# Reshaping a nanobody interface with an archaeal acetyltransferase

The starting design was a nanobody (VHH) directed at an acetyltransferase from Archaeoglobaceae, annotated as including an N-acetylase of ribosomal protein. Every structure and every effect on binding described here was predicted by computation, not measured.

Target sequence, possibly one domain of the protein: MFSLEEITIRKASLEDYTEEKYEFIYNWMSQVADYLYFTPKRERMEKDRIRFLASLESNLTVVAVTNDGKVVGQCQLFKSDSPKLSHVAKVGIAVAPSYWRKGIGTALLRKIEEIAKSEGIIKIEAEVIAPNTAALNLFKKNGYHQEGRRLKKFNFKGSLVDEIEFGKFL

Starting nanobody: QVQLVESGGGLVQAGGSLRLSCAASGINVLIADMAWYRQDPGKQRALVARIDIYDDITYDDSVKGRFTISRDNAKNTVHLQMNSLKPEDTAVYYCNARRFFWPTDYWGQGTQVTVSS

In silico complex, binder last:
Amino acid sequence: MFSLEEITIRKASLEDYTEEKYEFIYNWMSQVADYLYFTPKRERMEKDRIRFLASLESNLTVVAVTNDGKVVGQCQLFKSDSPKLSHVAKVGIAVAPSYWRKGIGTALLRKIEEIAKSEGIIKIEAEVIAPNTAALNLFKKNGYHQEGRRLKKFNFKGSLVDEIEFGKFL
Amino acid sequence: QVQLVESGGGLVQAGGSLRLSCAASGINVLIADMAWYRQDPGKQRALVARIDIYDDITYDDSVKGRFTISRDNAKNTVHLQMNSLKPEDTAVYYCNARRFFWPTDYWGQGTQVTVSS
Repeated sequence: MFSLEEITIRKASLEDYTEEKYEFIYNWMSQVADYLYFTPKRERMEKDRIRFLASLESNLTVVAVTNDGKVVGQCQLFKSDSPKLSHVAKVGIAVAPSYWRKGIGTALLRKIEEIAKSEGIIKIEAEVIAPNTAALNLFKKNGYHQEGRRLKKFNFKGSLVDEIEFGKFL
Repeated sequence: QVQLVESGGGLVQAGGSLRLSCAASGINVLIADMAWYRQDPGKQRALVARIDIYDDITYDDSVKGRFTISRDNAKNTVHLQMNSLKPEDTAVYYCNARRFFWPTDYWGQGTQVTVSS
């Protein structure tokens, strides 16, 4: 009835974001775009791919990859270049909706936290809009604690919603 | 660690053109919000042009149609092409960079633009 699907969690490489592979990612990112600051636009896909490739040099990136090389989840760590903030990073994570509730989000977080710790990061922060209950639950289940709430920060489908600020000490 | 170095300013007659350049190091202009600001003596810096990481551009109304902001990824540089210059455009022009997700602004030292009648 169902095929067994093996998911590998590893650091991203340039080969994960070829034109056709990035189109796959772009398509499922469109399904979750209302929850993200990033808004996919078909006419901008190649420019966005080039920018994402450039970001790989600056931002630690972990991917969830299927047997046939499709990226179904990704997680990035964003560090400040301020010496006063060198111990802190922010994390962004997205998982293709058809792959939710399979532990992929948790696996991505655990992997990027392990690498971040080895690189001297002490604290990871995440920012999640209040309607994104899947992400709220993911961070809570993974030991993140709410540290704040920014009122009416995000325009979600024409309505102003709050942003929840999470932190975790590694 | 982040450095922004402006160049291309100078003295020009009204109606003339200048091309300002902002060479960046420690930050990749392709994945940063880049902007040009101007400052008149005794006043706060005012936005002239901004290009965000998605290439959405904002111009101050006074420069629309005359100024063009652009990126040169190969040189890690941002430009401001200034055409049809007016004496009112006389100011110190500053390059600004901002990393996505972090609220820290980085500034260059500025370049003087003087437009004579």

Residues are numbered sequentially along each chain, without an antibody numbering scheme.

CDR1 and CDR2 faced a helical stretch of the target. The nanobody's Leu30 and Ile31 rested against target Arg51 and Ser55, respectively, and its Tyr54 against target Phe38. Its Asp55 formed salt bridges with target Lys47 and Arg51, and the backbone of its Ile53 hydrogen-bonded to that arginine. Framework Arg71 also lay near target Arg51, pairing two positive charges.

CDR3 reached a region of strands and loops. There the nanobody's Phe101 and Trp102 leaned on target Phe78, with the tryptophan also touching target Lys79, Ser80, Leu85, Val88 and Lys90. Nanobody Arg99 and Tyr106 both engaged target Asp81.

Each variant was built from, and compared with, the current lead, initially this starting design.

## Contacts across the three loops

The first variant combined Tyr54Leu with Trp102His and was predicted to be damaging. It could not be placed on the target with confidence, so its contacts were unknown. Both substitutions shrank aromatic side chains, and histidine in particular offers less nonpolar surface than the tryptophan that had stretched from target Phe78 to Lys90. Poorer packing was a plausible cause.

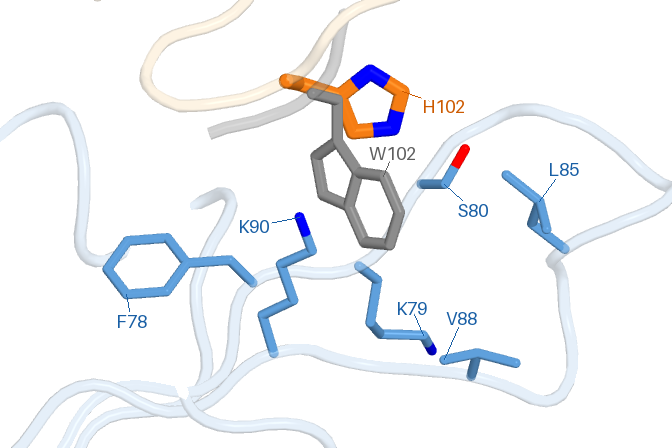
Trp102His overlaid on the starting pose near target Phe78, Leu85, Val88 and Lys90, with the old side chain gray, the new one orange and target residues blue. Each close-up shows one of several predicted models, with close polar atoms joined by dashes; the text goes by what most predictions agree on, which may be fewer bonds.

Ile31Val with Arg99Asn was also predicted to be damaging, and again no reliable pose emerged. Valine trimmed a carbon from the side chain touching target Ser55. Asparagine, short and neutral, could not reproduce the arginine's salt bridge with target Asp81. The charge looked like the larger loss, although the pair did not separate the two.

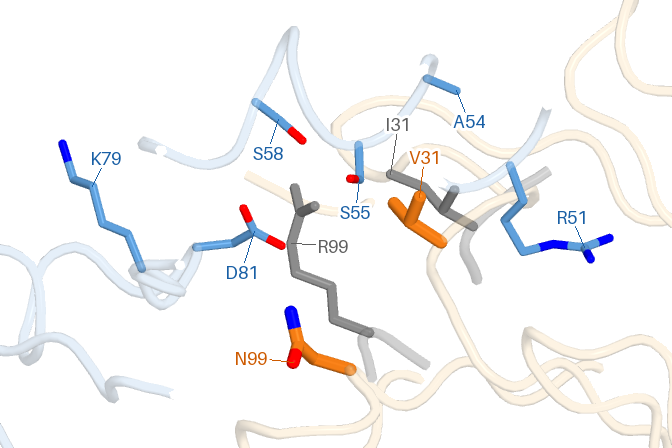
Ile31Val and Arg99Asn with target Arg51, Ser55, Lys79 and Asp81.

For Ile31Phe with Tyr54Arg, the prediction was a damaging effect, with the nanobody's position unresolved. Phenylalanine added bulk where isoleucine had met target Ser55. Arginine replaced the ring against target Phe38 and brought positive charge toward a surface already rich in it, which may have been repulsive.

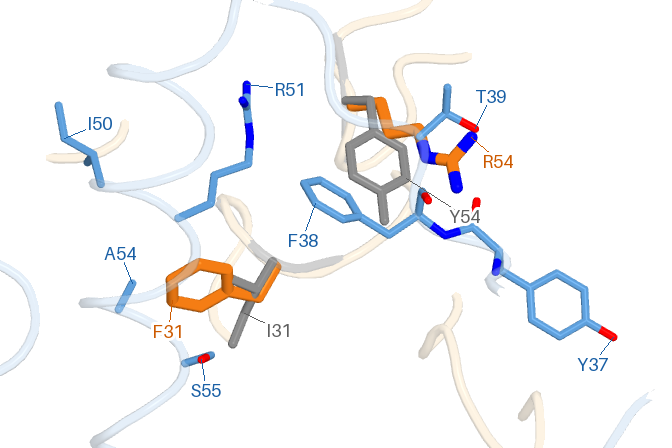
Tyr54Arg and Ile31Phe overlaid on the starting pose, with target Tyr37, Phe38, Arg51 and Ser55.

Two CDR3 substitutions, Arg99Met and Phe101Leu, were together predicted to be damaging. Methionine keeps much of arginine's length but has no charge to offer target Asp81, while leucine gave up the ring that had lain against target Phe78. Without a dependable model of the complex, neither explanation could be checked.

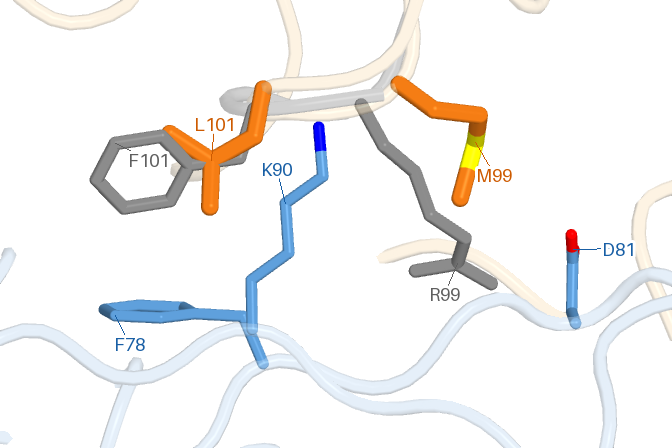
Phe101Leu and Arg99Met overlaid on the starting pose, with target Phe78, Asp81 and Lys90.

## CDR2 and the basic helix

On its own, Asp55Gly was predicted to be damaging and left the pose uncertain. Glycine removed the carboxylate that had paired with target Lys47 and Arg51, and it allows a loop more freedom. The starting design apparently relied on the aspartate for its charge, its effect on loop shape, or both.

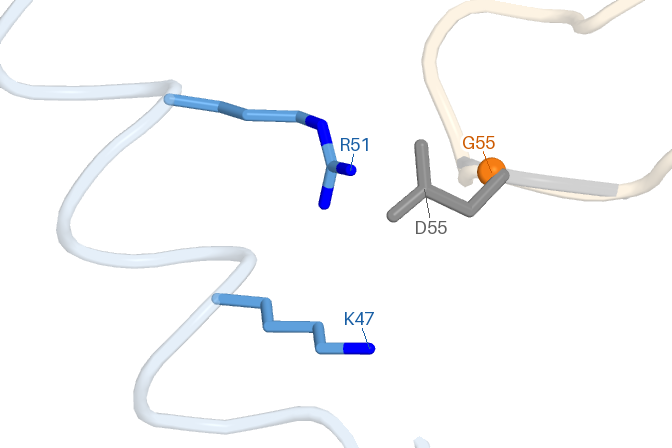
Asp55Gly overlaid on the starting pose beside target Lys47 and Arg51.

Tyr54Val with Asp55Ile was likewise predicted to be damaging, with no trustworthy placement. These branched, nonpolar residues could supply neither a ring for target Phe38 nor a charge for target Lys47 and Arg51. Two such residues in a row may also have restricted the loop's backbone.

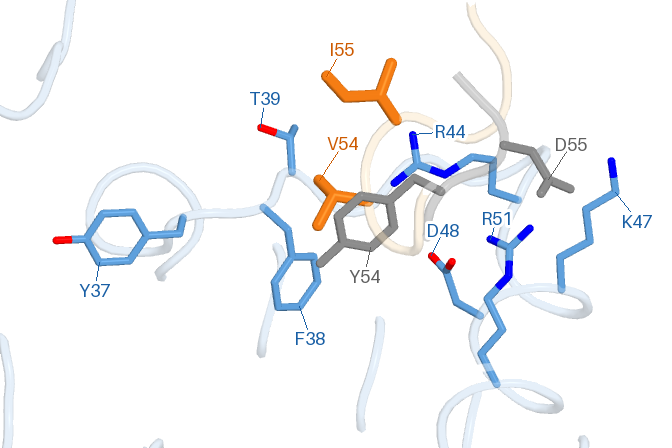
Tyr54Val and Asp55Ile with target Phe38, Arg44, Lys47 and Arg51.

## The CDR3 tip and the opposite loops

The combination of Phe100Pro and Phe101Lys was predicted to be advantageous and became the current lead. Phe100 had only grazed target Tyr37, and the proline made no consistent contact. Lys101 kept the packing against target Phe78 and the backbone hydrogen bond to target Lys90, and now packed against that lysine as well. In CDR1, the backbone of Leu30 gained a hydrogen bond to target Arg51.

Lysine's long hydrocarbon stem can serve as a packing surface even though its tip is charged, and proline may have stiffened the loop into a useful shape. Their separate contributions remained unknown.

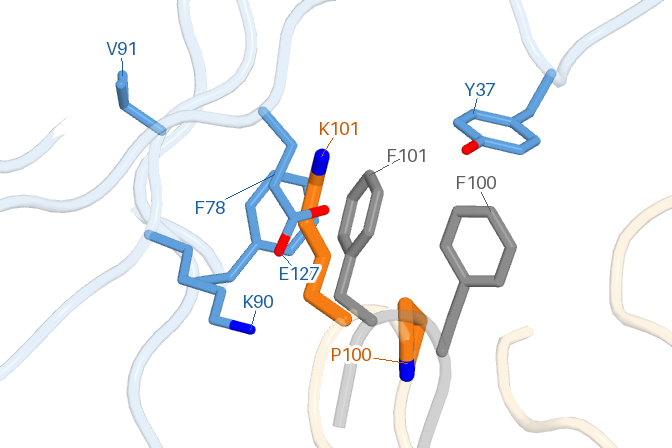
Phe101Lys and Phe100Pro with target Tyr37, Phe78 and Lys90.

On this background, Asn28Tyr with Asp55Trp was predicted to be severely damaging, and the pose was no longer well defined. Asn28 had only brushed target Ala54, whereas Asp55 had held salt bridges with target Lys47 and Arg51. Exchanging that charge for a large ring probably suited the basic helix poorly, though the tyrosine could also have interfered.

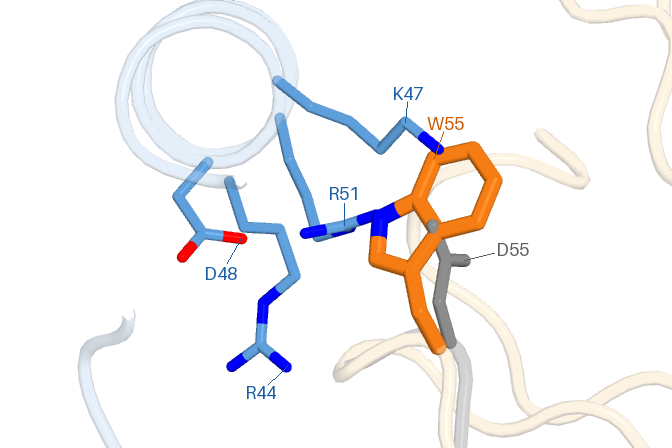
Asp55Trp overlaid on the lead's pose, with target Arg44, Lys47, Asp48 and Arg51.

Leu30Phe with Tyr54Leu was another pairing predicted to be highly damaging, with no credible pose. In the lead, Leu30 fitted against target Ile50 and Arg51, while Tyr54 packed on target Phe38 and hydrogen-bonded through its backbone to target Arg44. Enlarging one side chain and shrinking the other may have spoiled the fit at either place.

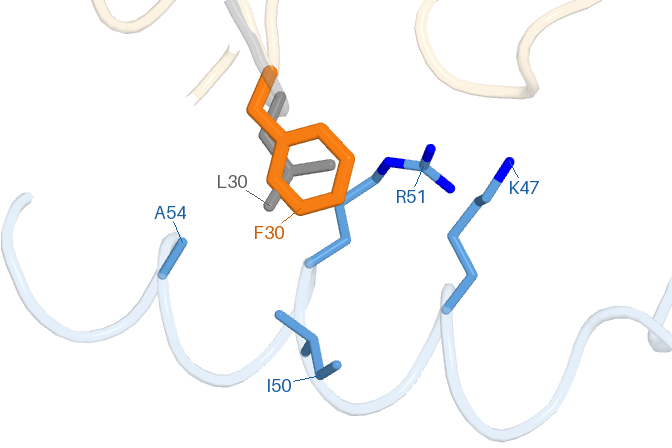
Leu30Phe with target Lys47, Ile50, Arg51 and Ala54.

Restoring the earlier ring through Lys101Phe, together with Pro103Asp, was predicted to be damaging. Phenylalanine retained the contact with target Phe78 and the backbone bond to target Lys90, but lost the packing against that lysine. Position 103 had no lasting target contact as either residue, so any effect there was probably indirect, perhaps through loop flexibility.

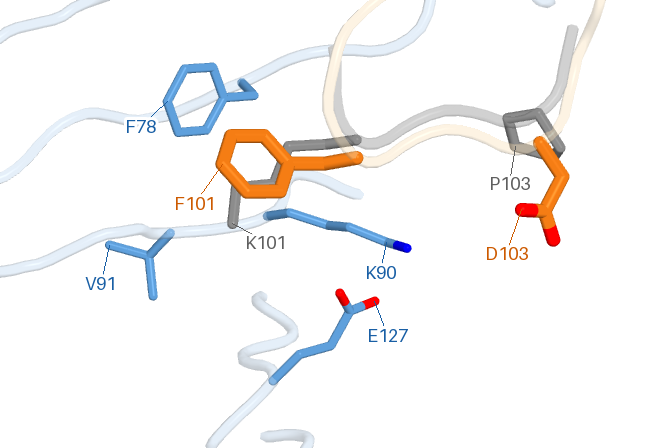
Lys101Phe and Pro103Asp with target Phe78, Lys90 and Val91.

## CDR2 around target Arg44 and Arg51

The single substitution Ile53Asp was predicted to be advantageous and was carried forward. Its own contact did not change: both residues hydrogen-bonded to target Arg51 through the backbone. Nearby, nanobody Asp55 gained packing and a backbone hydrogen bond with target Arg44, though it also came close to the like-charged target Asp48. The benefit may have come from a resettled loop or from extra negative charge near the basic helix, since no new salt bridge appeared.

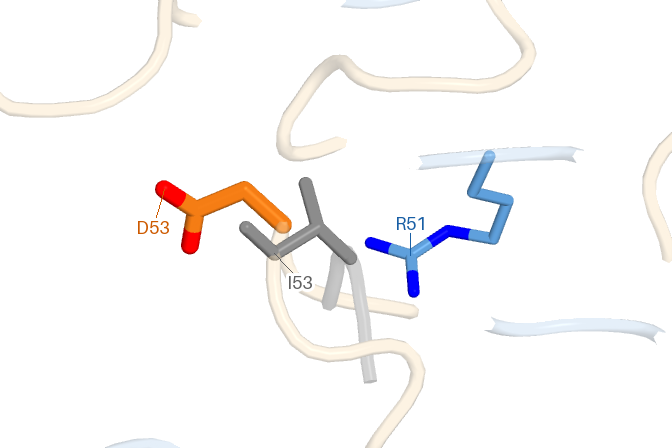
Ile53Asp beside target Arg51.

Tyr54Val with Lys101Trp was predicted to be strongly damaging. Tyr54 had by now been packing against both target Tyr37 and Phe38. Valine lost both contacts and the backbone bond to target Arg44, merely resting against that arginine, and nanobody Asp55 lost its hold on it too. Trp101, like phenylalanine before it, touched target Phe78 and kept the backbone bond to target Lys90 without packing against it. Both ends of the interface had thus given up contacts.

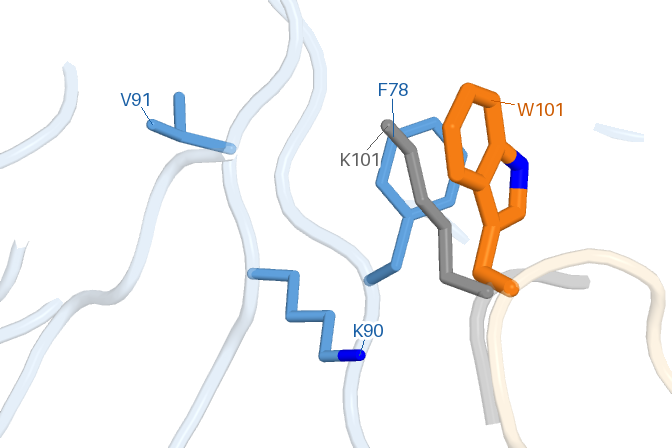
Lys101Trp with target Phe78, Lys90 and Val91.

## CDR3 around target Asp81

Arg99Pro alone was predicted to be very damaging. The salt bridge and packing with target Asp81 disappeared, and proline found no stable partner. The losses spread to the other loops: Ile31 left target Arg51, Tyr54 left target Tyr37, and Asp55 lost its backbone bond to target Arg44. Arg99 therefore seemed to help seat the whole nanobody, although proline's backbone constraint may have added to the cost.

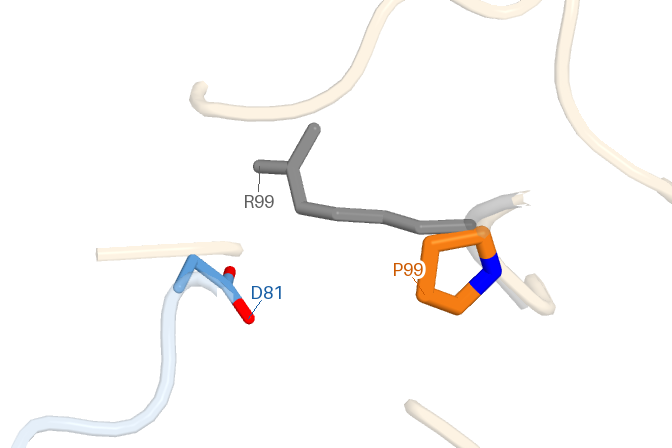
Arg99Pro beside target Asp81.

A damaging effect was also predicted for Trp102Asp. The tryptophan had hydrogen-bonded to the backbone of target Phe78 and Lys79 and covered target Lys79, Ser80, Leu85, Val88, Ala89 and Lys90. Aspartate packed only against target Ser80, hydrogen-bonding to it and to the backbone of target Asp81. Those bonds evidently did not make up for the lost surface and the like charge now beside target Asp81.

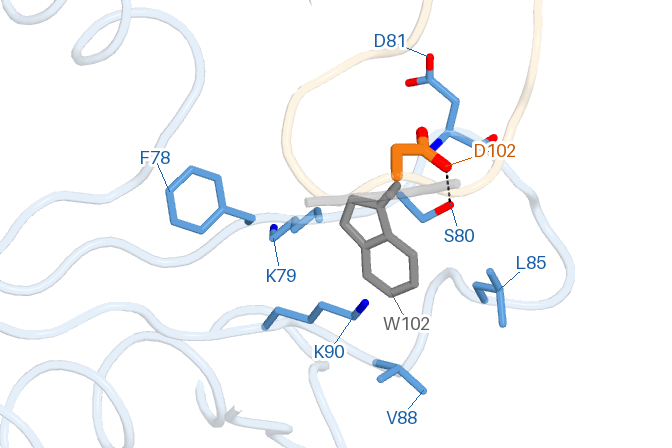
Trp102Asp with target Phe78, Ser80, Asp81, Leu85, Val88 and Lys90.

## CDR1 and CDR2 along the helix

Leu30Ile with Tyr54Val was predicted to be damaging. Isoleucine preserved leucine's contacts with target Ile50, Arg51 and Ala54. Valine this time kept target Phe38 and the backbone bond to target Arg44, but did not reach target Tyr37. Nanobody Ile31 and Asp55 also stopped packing against target Arg51 and Arg44, respectively. The contacts pointed more toward the valine, without clearing the isoleucine.

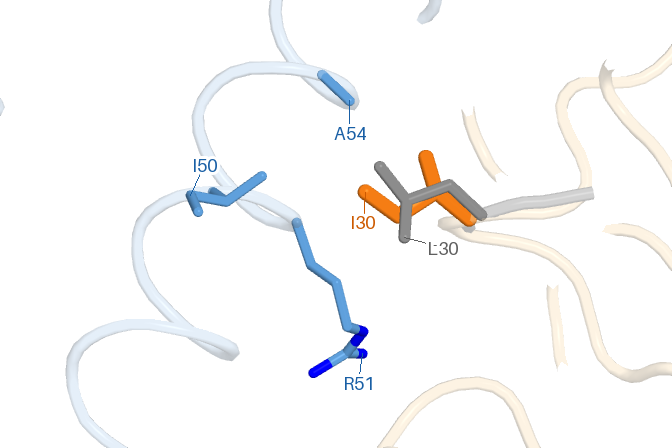
Leu30Ile with target Ile50, Arg51 and Ala54.

Asp55Gly returned, now paired with Tyr106His, and the variant was predicted to be advantageous, becoming the current lead. Glycine gave up packing against target Arg44 and Arg51, but kept the backbone bond to Arg44 and removed the like charge near target Asp48. His106 preserved tyrosine's hydrogen bond to target Asp81. Nanobody Tyr54 gained a backbone bond to target Arg51, while Trp102 lost its bond to the backbone of target Lys79.

Context offered a possible explanation for the reversal. In this lead, Asp55 had no longer been making its original salt bridges, and Asp53 supplied negative charge nearby, so it may have become dispensable. The histidine could also have contributed.

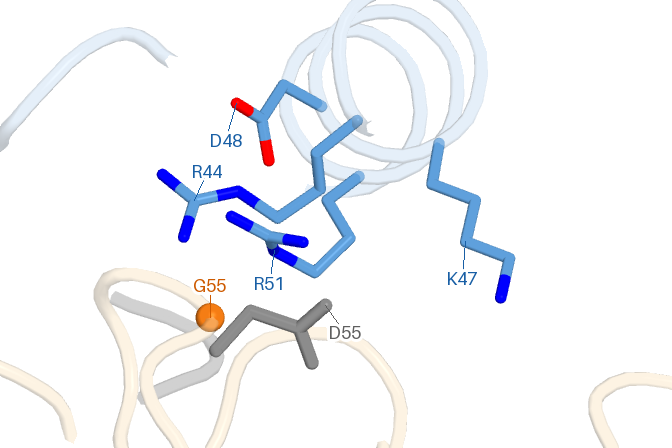
Asp55Gly with target Arg44, Lys47, Asp48 and Arg51.

Ile31Gln with Gly55Tyr was predicted to be markedly damaging. Glutamine kept isoleucine's packing against target Ala54 and Ser55 and added a hydrogen bond to the backbone of target Arg51. Tyrosine lay against target Arg44, Lys47 and Arg51 and bonded to the backbone of Lys47. However, the backbone bonds from Gly55 to target Arg44 and from Tyr54 to target Arg51 were lost. The added contacts may have come at the price of a well-seated CDR2.

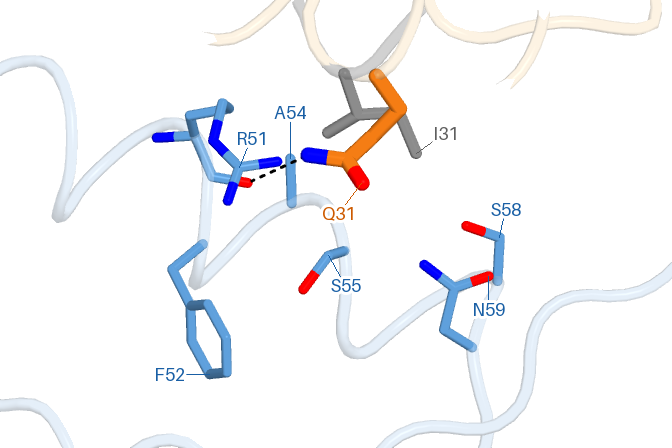
Ile31Gln with target Arg51, Ala54, Ser55 and Ser58.

For Asp56Tyr with Arg99Tyr, the predicted effect was severely damaging. Asp56 had formed salt bridges with target Lys41 and Arg44, of which tyrosine kept only a hydrogen bond to the arginine. Tyr99 made no steady contact with target Asp81. Trp102 gained packing against target Phe78, but Pro100 lost it, and Tyr54 lost its backbone bond to target Arg51. Removing charge pairs at both ends of the interface was the likely cause.

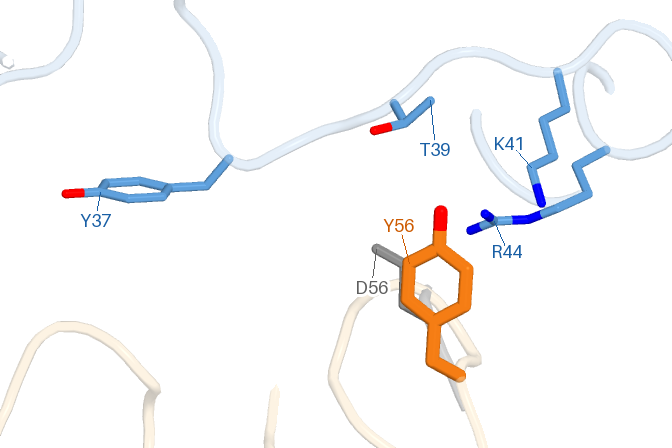
Asp56Tyr with target Tyr37, Lys41 and Arg44.

## The assembled interface

The best design carried Ile53Asp, Asp55Gly, Phe100Pro, Phe101Lys and Tyr106His. It was predicted to be far more favorable than the starting nanobody, and its interface was modelled with confidence.

Final nanobody: QVQLVESGGGLVQAGGSLRLSCAASGINVLIADMAWYRQDPGKQRALVARIDDYGDITYDDSVKGRFTISRDNAKNTVHLQMNSLKPEDTAVYYCNARRPKWPTDHWGQGTQVTVSS

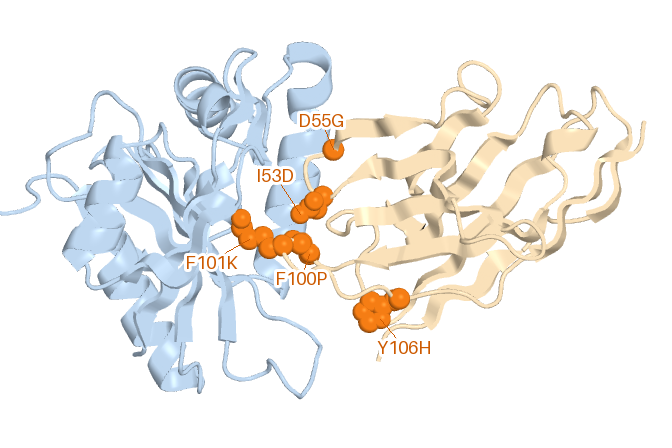
The final complex, with the target pale blue, the nanobody pale orange and the side chains that differ from the start as orange spheres.

In CDR3, the predictions favored Arg99 for its salt bridge with target Asp81, accompanied by a hydrogen-bonding residue at 106. They favored the broad ring of Trp102 across target Leu85, Val88 and their neighbors. Pro100 and Lys101 did well as a pair against target Phe78, with the lysine also packing along target Lys90.

On the helical side, they favored aliphatic residues at nanobody positions 30 and 31, and Tyr54 against target Tyr37 and Phe38. CDR2 fared best with aspartate at 53, Asp56 paired with target Lys41 and Arg44, and its backbone bonded to target Arg44 and Arg51. Glycine at 55 was favored only alongside the other substitutions.

The changes to avoid, judging partly from paired substitutions, were removing the charge at 56 or 99, replacing the rings at 54 or 102, and placing a bulky residue at 55.